# Mutating a minibinder against an immunity protein

The target is an Immunity MXAN-0049 protein domain-containing protein from Burkholderiaceae.

Target sequence, possibly a single domain: MKPQFFEIGLNDDDSTRWYLGQPATPEGEVLPGTFCKGQSWLDPRPLTVKVRQVGEPANFNHSGFAEYIVSAEIMSHLREILDPTTIQGIPIFIDGCPEKYEVLNVLDIVDCVDEENSYFTRWTIEDGRPERVGDYRISLLRIDPARAKGHHLFRVKGWNIALICSEMVKECLEQFGVTGIRFKPVVHDQ

Starting binder, 65 residues: MKDVKEIVKELVNDPDYDYDQFTYKEAKILFEAINYELDTSGLSNEDYGKHYRAARILYIQYIPP

A model of the two together, with the target as the first chain:
Amino acid sequence: MKPQFFEIGLNDDDSTRWYLGQPATPEGEVLPGTFCKGQSWLDPRPLTVKVRQVGEPANFNHSGFAEYIVSAEIMSHLREILDPTTIQGIPIFIDGCPEKYEVLNVLDIVDCVDEENSYFTRWTIEDGRPERVGDYRISLLRIDPARAKGHHLFRVKGWNIALICSEMVKECLEQFGVTGIRFKPVVHDQ
Amino acid sequence: MKDVKEIVKELVNDPDYDYDQFTYKEAKILFEAINYELDTSGLSNEDYGKHYRAARILYIQYIPP
């Protein structure tokens, strides 16, 4: 029996929740892609973010499509079950919202793409992203469970837009009452 | 490519749409159009969610940081 892994995605079944913008510094400098890189954030000052669309608060949110903002309660639960070297919580003020939230900065990056069962191409010069030529462009992600074994919440090396969790983390988040996301299985069926 | 507004309607109303058919340039144009609507069109919460889902799929597959 092989370990199971899930890609964290948008819960698009719930049209009542709010949507958040991009994280920014206190000076208002937006930080696109900063929290997809597996690198610690060293500035101790809380970040800021705006509510982009009014709605019911969710406790696990996308921010700028590829980054995540979680309630302090969800973050506390994650700290209880994860190796502390693999995550960083960065305090963030949501404009007009007194409750405490944190940017979930995942520091673990795992080289685990299952190339045999993923659908991908590679970037070309015609794509207008010369820094990415030769890198993955993945339309269907599959993970090699042997390469990901022992990892519980991580970004995918070469495709850092993807946030992956183990079955253990998925079950814990569901038990904690997580809202705002869904879990997509990413290990190939036998 | 079809008119951008028409394609956007198809994307936001069909969760099973085939996003693999786009070039990078097409996907970028569509993403920017949807992202602009998210900020400017006063969408209902239901329509906002459909637009956000479509924009996010385009972002992830074609426009990652």
């Amino acid at each position: 029996m092989k370990p199971q892994f899930f890609e964290i995605g948008l819960n698009d079944d719930d049209s009542t929740r709010w949507y958040l913008g991009q994280p920014a510094t206190p000076e208002g400098e937006v930080l696109p892609g900063t929290f997809c890189k597996g690198q610690s954030w060293l500035d101790p000052r809380p970040l800021t973010v705006k509510v982009r669309q009014v709605g019911e608060p969710a406790n696990f949110n996308h921010s700028g499509f590829a980054e995540y903002i979680v309630s302090a309660e969800i973050m506390s639960h994650l700290r209880e079950i994860l190796d502390p070297t693999t995550i960083q919580g960065i305090p963030i003020f949501i404009d007009g919202c007194p409750e405490k939230y944190e940017v979930l900065n995942v520091l673990d990056i795992v080289d685990c793409v299952d190339e045999e069962n993923s659908y991908f191409t590679r970037w070309t010069i015609e794509d207008g992203r010369p820094e990415r030529v030769g890198d993955y462009r993945i339309s269907l992600l599959r993970i090699d469970p042997a390469r990901a074994k022992g990892h519980h919440l991580f970004r995918v090396k070469g495709w850092n837009i993807a946030l992956i969790c183990s079955e253990m983390v998925k079950e814990c988040l569901e038990q904690f009452g997580v809202t705002g996301i869904r879990f997509k299985p990413v290990v190939h069926d036998q | 490519m079809k008119d951008v507004k028409e394609i956007v309607k198809e994307l936001v109303n069909d969760p099973d749409y085939d996003y693999d058919q786009f070039t990078y340039k097409e996907a970028k144009i569509l993403f920017e159009a949807i992202n602009y609507e998210l900020d400017t069109s006063g969408l209902s919460n239901e329509d906002y969610g459909k637009h956000y889902r479509a924009a996010r799929i385009l972002y992830i597959q074609y426009i990652p940081p």

The target's site mixes aromatic and aliphatic residues (Leu10, Tyr19, Phe65, Trp159, Ile161) with polar ones (Asp12, Gln53, His62) and several arginines (Arg52, Arg129, Arg132, Arg137). The binder faces it with its second and third helices and adjoining loops.

All structures and outcomes here are computed predictions, untested by experiment. Each trial mutates the parent sequence, meaning the best design so far.

## Glu46Thr/Tyr52Leu

What does Glu46Thr/Tyr52Leu do to recognition of the target?

Result: Predicted recognition suffers greatly. In the binder's third helix, Tyr52 rests against target Leu10, Tyr19 and Phe65. The smaller leucine loses Phe65 and only grazes the others, and the binder shifts. Position 46 hardly meets the target either way, so the missing ring is the likelier cause.

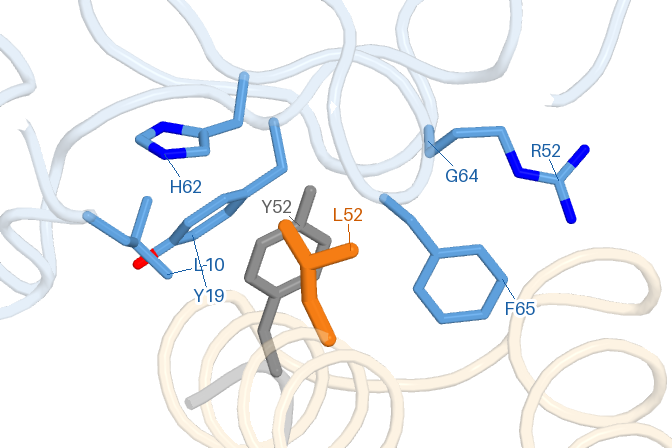
Tyr52Leu, with the old side chain gray and the new one orange, among target residues in blue, including Leu10, Tyr19 and Phe65. The close-ups each come from a single predicted structure, whose polar contacts are dashed; the text follows the consensus of the predictions, so the two can differ.

## Tyr48Arg/Arg56Leu/Tyr62Arg

How does Tyr48Arg/Arg56Leu/Tyr62Arg compare with the parent sequence?

Result: It is predicted to underperform badly. Along the third helix, Arg48 loses contact with target Tyr19, and Leu56 gives up hydrogen bonds to target His62 and the Phe65 backbone. Arg62 puts a positive charge beside target Arg137, where repulsion may add to the damage.

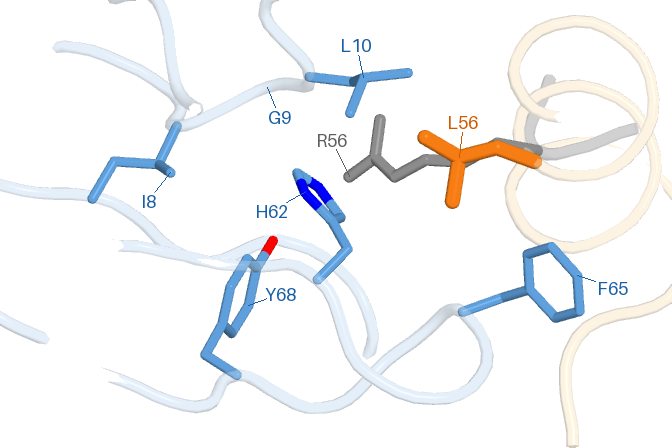
Arg56Leu beside target Leu10, His62 and Phe65.

## Tyr24His/Asn45Trp/Tyr48His

Is binding enhanced by Tyr24His/Asn45Trp/Tyr48His?

Result: No, predicted binding is much diminished. Both histidines keep the tyrosines' partners. Trp45 spreads over target Ser15, Tyr19 and Gln53, but hydrogen bonds to Gln53 from binder Asn45 and the Leu43 backbone disappear. Added bulk may be a poor substitute for them.

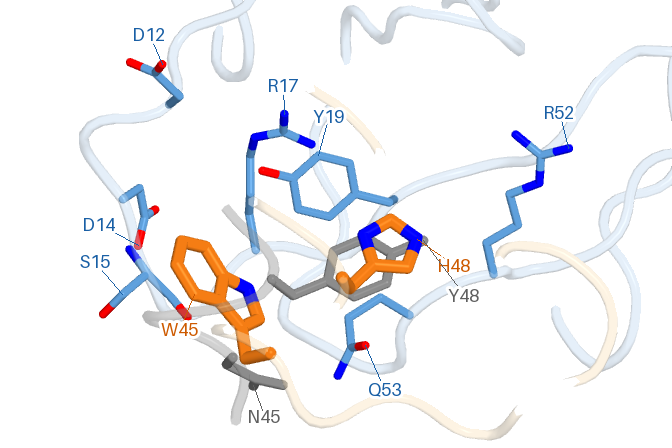
Asn45Trp/Tyr48His near target Ser15, Tyr19 and Gln53.

## Phe31Tyr/Arg53Leu/Ile60Val

True or false: Phe31Tyr/Arg53Leu/Ile60Val changes binding very little?

Result: False; modelled binding deteriorates sharply. Tyr31 still meets target Phe65, and Val60 still meets target Trp159 and Ile161. Leu53 trades a salt bridge with target Asp12 for contact with Leu10, a possible cost that this trial does not isolate.

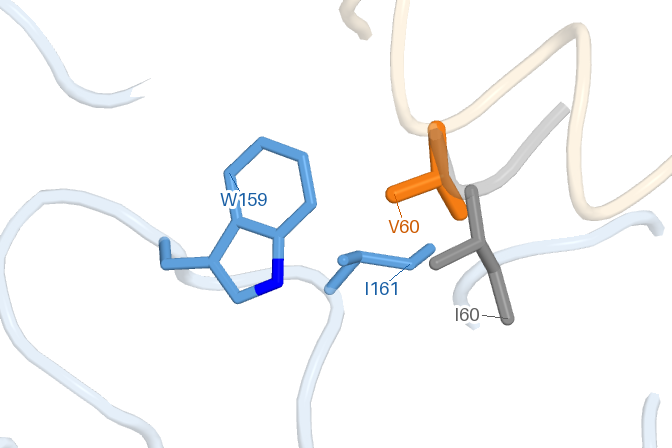
Ile60Val against target Trp159 and Ile161.

## Gln61Leu/Pro64Phe

How does Gln61Leu/Pro64Phe affect recognition?

Result: Predicted recognition improves, and this becomes the parent sequence. In the binder's tail, Pro64 lies against target Trp123 and Ile161. Phe64 keeps Ile161, reaches target Cys36, Ala66 and Asn160, and adds a backbone hydrogen bond to Arg132. Leu61 remains peripheral, so the ring filling this largely nonpolar patch probably matters more. Binder Asp20 also gains a salt bridge with target Arg137, although binder Arg53 loses its own.

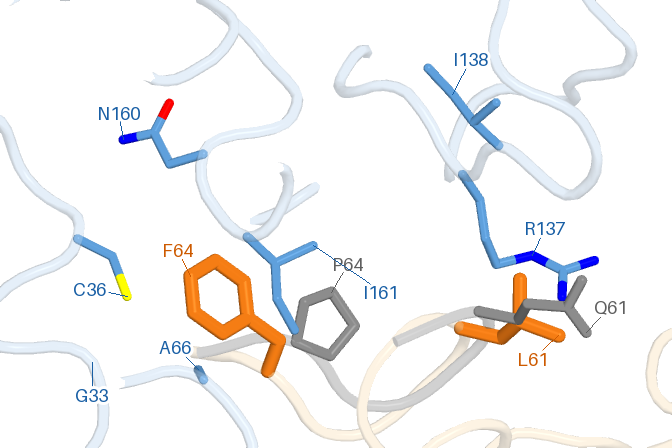
Gln61Leu/Pro64Phe with target Cys36, Ala66, Arg137 and Ile161.

## Ala55His/Leu61Val/Tyr62Val

How does Ala55His/Leu61Val/Tyr62Val fare against the new parent sequence?

Result: It is expected to underperform. His55 adds a hydrogen bond to the target's Gly64 backbone, and Val61 stays marginal. Val62 loses tyrosine's packing and hydrogen bond with target Arg137, which may outweigh the gain.

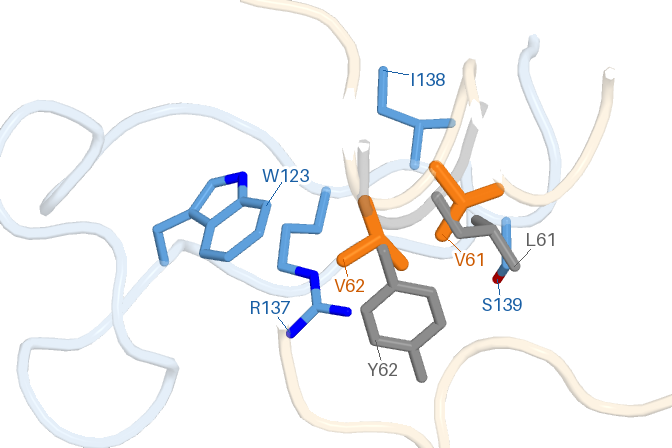
Leu61Val/Tyr62Val near target Trp123 and Arg137.

## Tyr62Gly/Phe64Leu

Does Tyr62Gly/Phe64Leu enhance binding?

Result: No, computed binding is diminished. Gly62 makes no lasting contact, and binder Asp20 loses its salt bridge. Leu64 retains the backbone hydrogen bonds but nestles only against target Ile161, suggesting that leucine is too small for this patch.

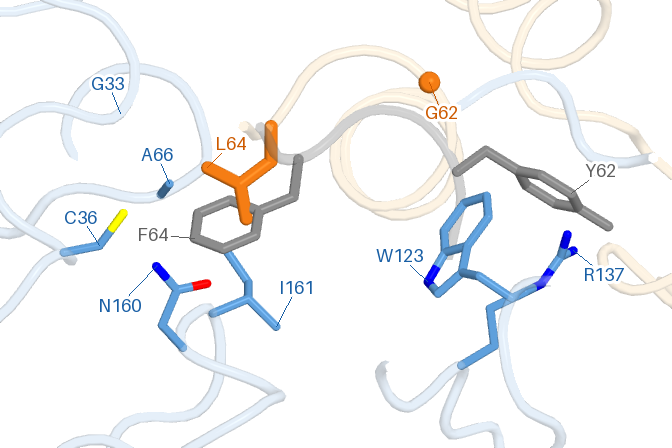
Tyr62Gly/Phe64Leu with target Cys36, Arg137 and Ile161.

## Arg53Asn/Leu61Glu/Tyr62Ala

True or false: Arg53Asn/Leu61Glu/Tyr62Ala leaves binding much as it is?

Result: False; predicted binding deteriorates. Asn53 touches target Leu10 and Asp12, and Glu61 forms a salt bridge with target Arg137, but Ala62 no longer reaches that arginine. Every replacement of binder Tyr62 so far accompanies a setback, though always alongside other mutations.

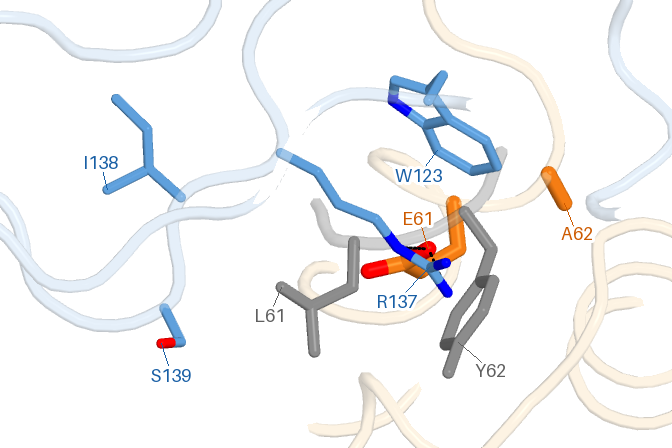
Leu61Glu/Tyr62Ala beside target Trp123 and Arg137.

## Tyr24Trp/Leu38Trp

What happens to recognition with Tyr24Trp/Leu38Trp?

Result: Modelled recognition suffers severely. Both second-helix positions keep their partners, and Trp38 also reaches target Phe65. Binder Asn35 loses its contact with that residue, and binder Arg56 its hydrogen bond to target His62. Crowding is possible, but the contacts do not explain so large a drop.

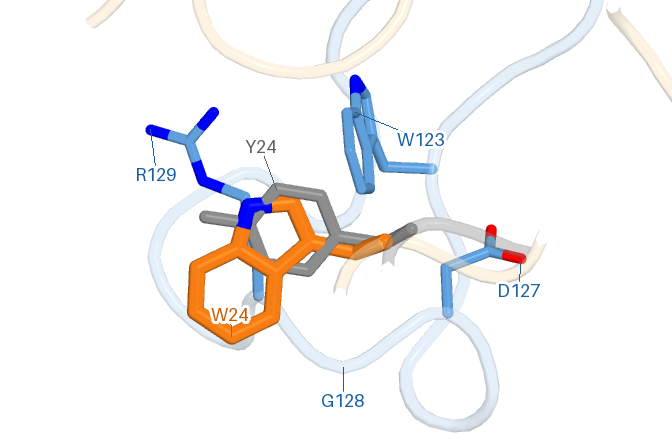
Tyr24Trp beside target Trp123 and Arg129.

## Phe31Tyr/Leu38Met/Tyr48Phe

How does Phe31Tyr/Leu38Met/Tyr48Phe measure up to the parent sequence?

Result: It is predicted to roughly match it, and is not kept. Tyr31 stays on target Phe65 and Met38 on target Arg52, while Phe48 holds target Tyr19 and Gln53 and adds Arg52. These conservative swaps appear to preserve the fit.

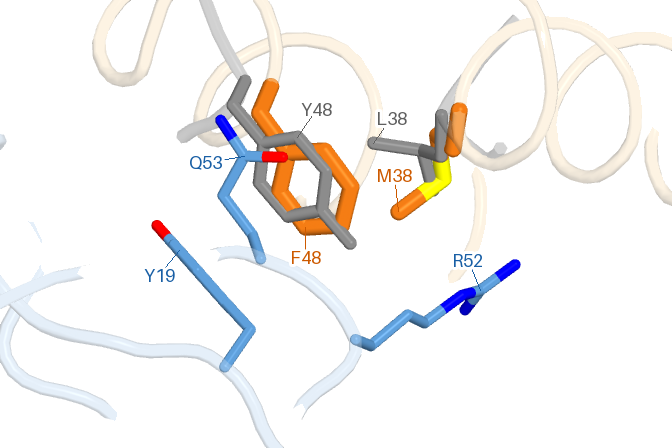
Leu38Met/Tyr48Phe with target Tyr19, Arg52 and Gln53.

## Leu38Met/Tyr48Phe

Is binding enhanced by Leu38Met/Tyr48Phe alone?

Result: No, predicted binding is essentially unaltered, and the parent sequence stays. Both residues make the same contacts as in the previous trial. Since only Phe31Tyr separates the two variants, its hydroxyl seems to matter little here.

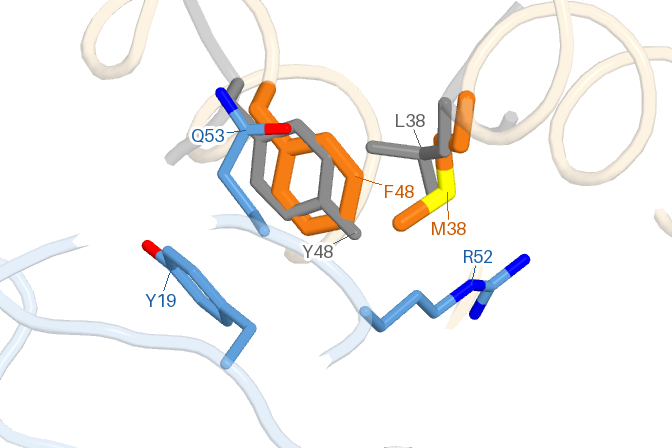
Leu38Met/Tyr48Phe facing target Tyr19, Arg52 and Gln53.

## Tyr48Met/Gly49Ile

True or false: Tyr48Met/Gly49Ile makes little difference to binding?

Result: False; computed binding deteriorates greatly. Met48 touches the same target residues as phenylalanine does, but lacks a flat ring. Ile49 presses on target Ser15, whereas glycine merely skims target Tyr19. Ring loss or added bulk could be responsible, and binder Asp20 also loses its salt bridge.

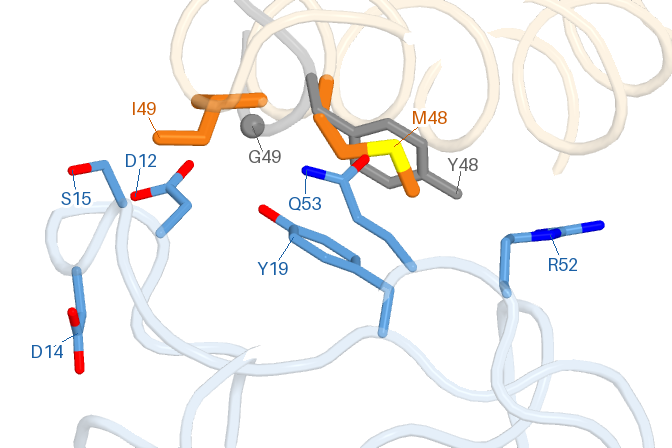
Tyr48Met/Gly49Ile near target Ser15, Tyr19 and Gln53.

## Val4Pro/Tyr48Phe/Ile60Ala

What effect does Val4Pro/Tyr48Phe/Ile60Ala have on recognition?

Result: Predicted recognition improves, and all three mutations join the parent sequence. Pro4, in the first helix, has no stable target contact. Phe48 adds target Arg52, while Ala60 keeps target Ile161 and releases Trp159, which binder Leu61 now meets. Binder Asp20, Leu43 and Asn45 gain hydrogen bonds. Tyr48Phe brings no gain in earlier combinations, so the smaller alanine may let the helix settle, but no mutation is isolated.

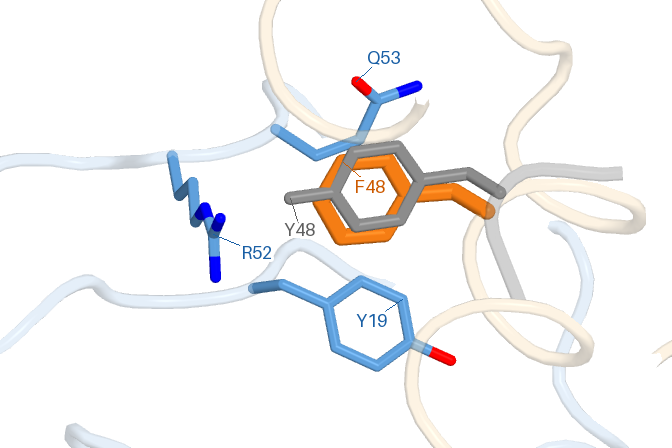
Tyr48Phe against target Tyr19, Arg52 and Gln53.

## Gly49Ser/Ala60Ile/Leu61Gln

Where does Gly49Ser/Ala60Ile/Leu61Gln stand against this parent sequence?

Result: It is predicted to underperform. Ser49 hydrogen bonds to target Tyr19, and Ile60 regains target Trp159 as Gln61 loses it. Binder Asp20 loses its links to target Arg137 and Ser139. Alanine followed by leucine may suit this hydrophobic surface better, though the serine could also contribute.

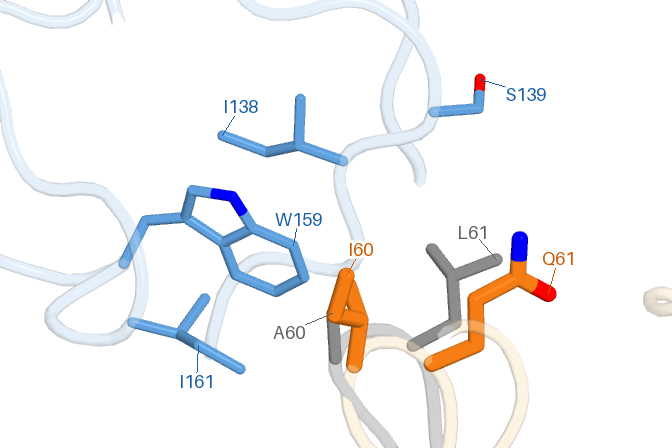
Ala60Ile/Leu61Gln near target Ser139, Trp159 and Ile161.

## Phe48Leu/Tyr52Ile

Does Phe48Leu/Tyr52Ile strengthen binding?

Result: No, modelled binding is greatly diminished. Leu48 keeps its partners, but Ile52 loses target His62 and Phe65, including the hydrogen bond to the latter's backbone. As with Tyr52Leu, a shorter aliphatic side chain seems unable to span this surface.

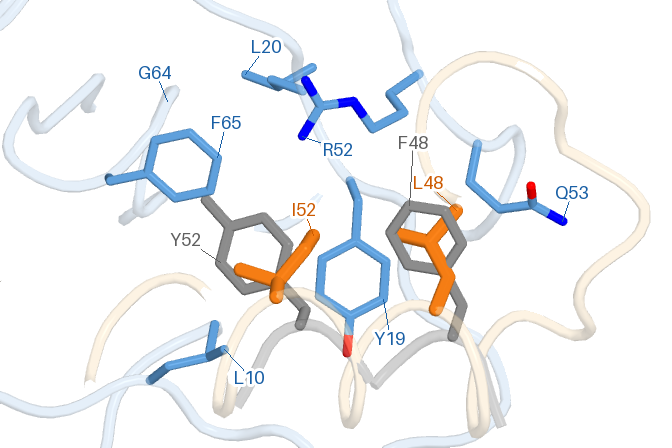
Phe48Leu/Tyr52Ile among target Leu10, Tyr19, Gln53 and Phe65.

## Phe48Tyr/Arg56Asn

True or false: Phe48Tyr/Arg56Asn hardly changes binding?

Result: True, in the prediction; the parent sequence stays. Tyr48 keeps target Tyr19 and Gln53. Asn56 gives up target Ile161 and the bond to the Phe65 backbone, but hydrogen bonds to His62, a possible compensation unavailable to the leucine tried earlier.

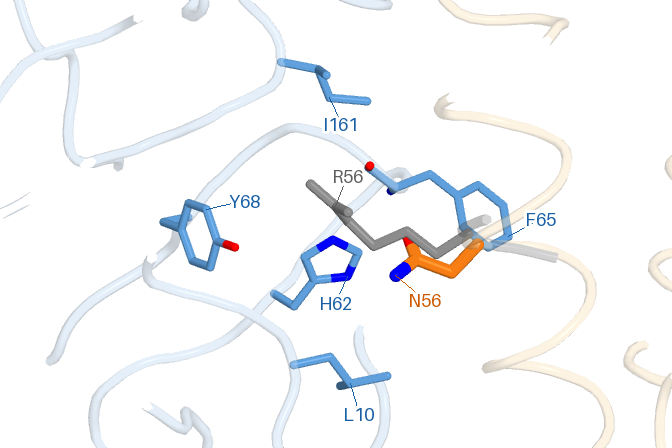
Arg56Asn beside target His62, Phe65 and Ile161.

## Asn45Leu/Leu61Tyr/Phe64Glu

How does recognition respond to Asn45Leu/Leu61Tyr/Phe64Glu?

Result: Predicted recognition suffers heavily. Leu45 gains packing but forfeits hydrogen bonds to target Gln53 and the Arg17 and Val54 backbones. Glu64 abandons phenylalanine's patch for a salt bridge with target Arg132. Tyr61's new hydrogen bonds to the backbone of target Ile138 and Ser139 apparently cannot compensate.

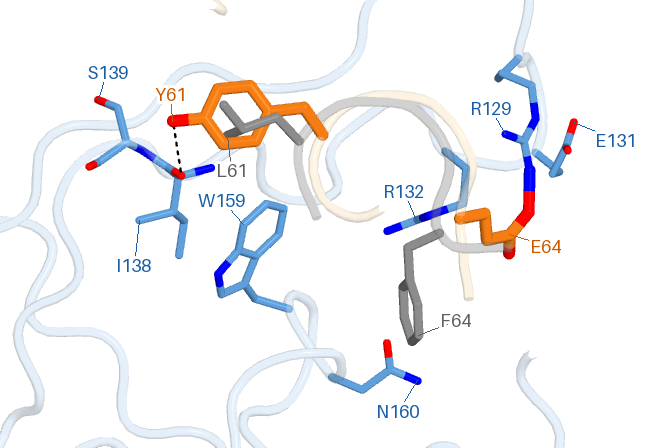
Leu61Tyr/Phe64Glu with target Arg132, Ile138, Ser139 and Trp159.

## The resulting design

The best design carries Val4Pro/Tyr48Phe/Ile60Ala/Gln61Leu/Pro64Phe. It is predicted to be far better than the start, with a confidently modelled interface.

Final sequence: MKDPKEIVKELVNDPDYDYDQFTYKEAKILFEAINYELDTSGLSNEDFGKHYRAARILYALYIFP

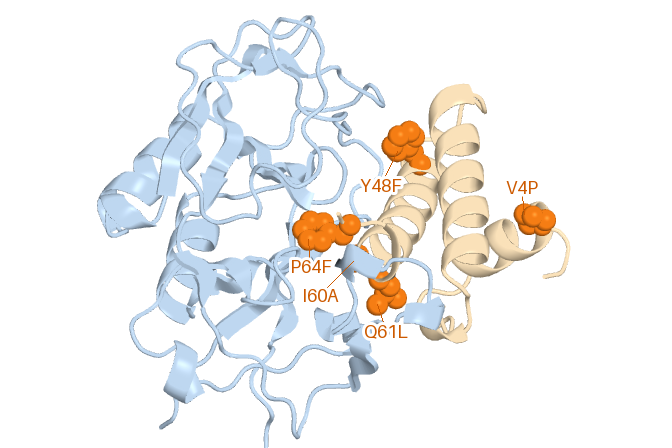
The whole complex, with the target pale blue, the binder pale orange and mutated side chains as orange spheres.

## What does this target want from a binder?

The predictions favor aromatic residues along the binder's third helix and tail. These are phenylalanine or tyrosine at 48 against target Tyr19 and Gln53, Tyr52 spanning target Leu10 and Phe65, Tyr62 against target Arg137, and Phe64 by target Cys36, Ala66 and Ile161. They also favor a small residue at 60 beside leucine at 61, and hydrogen-bonding side chains at 45 (asparagine) and 56 (arginine or asparagine). Binder Asp20 and Asp39, never mutated, form salt bridges with target Arg137 and Arg52 respectively.

Because the mutations come in groups, these preferences are inferences. The predictions disfavor combinations that remove those aromatic rings, put tryptophan at 24 and 38, make 45 hydrophobic, enlarge Gly49 or place positive charge near target Arg137. Neither variant that introduces a salt-bridging glutamate while losing the ring at 62 or 64 comes out ahead.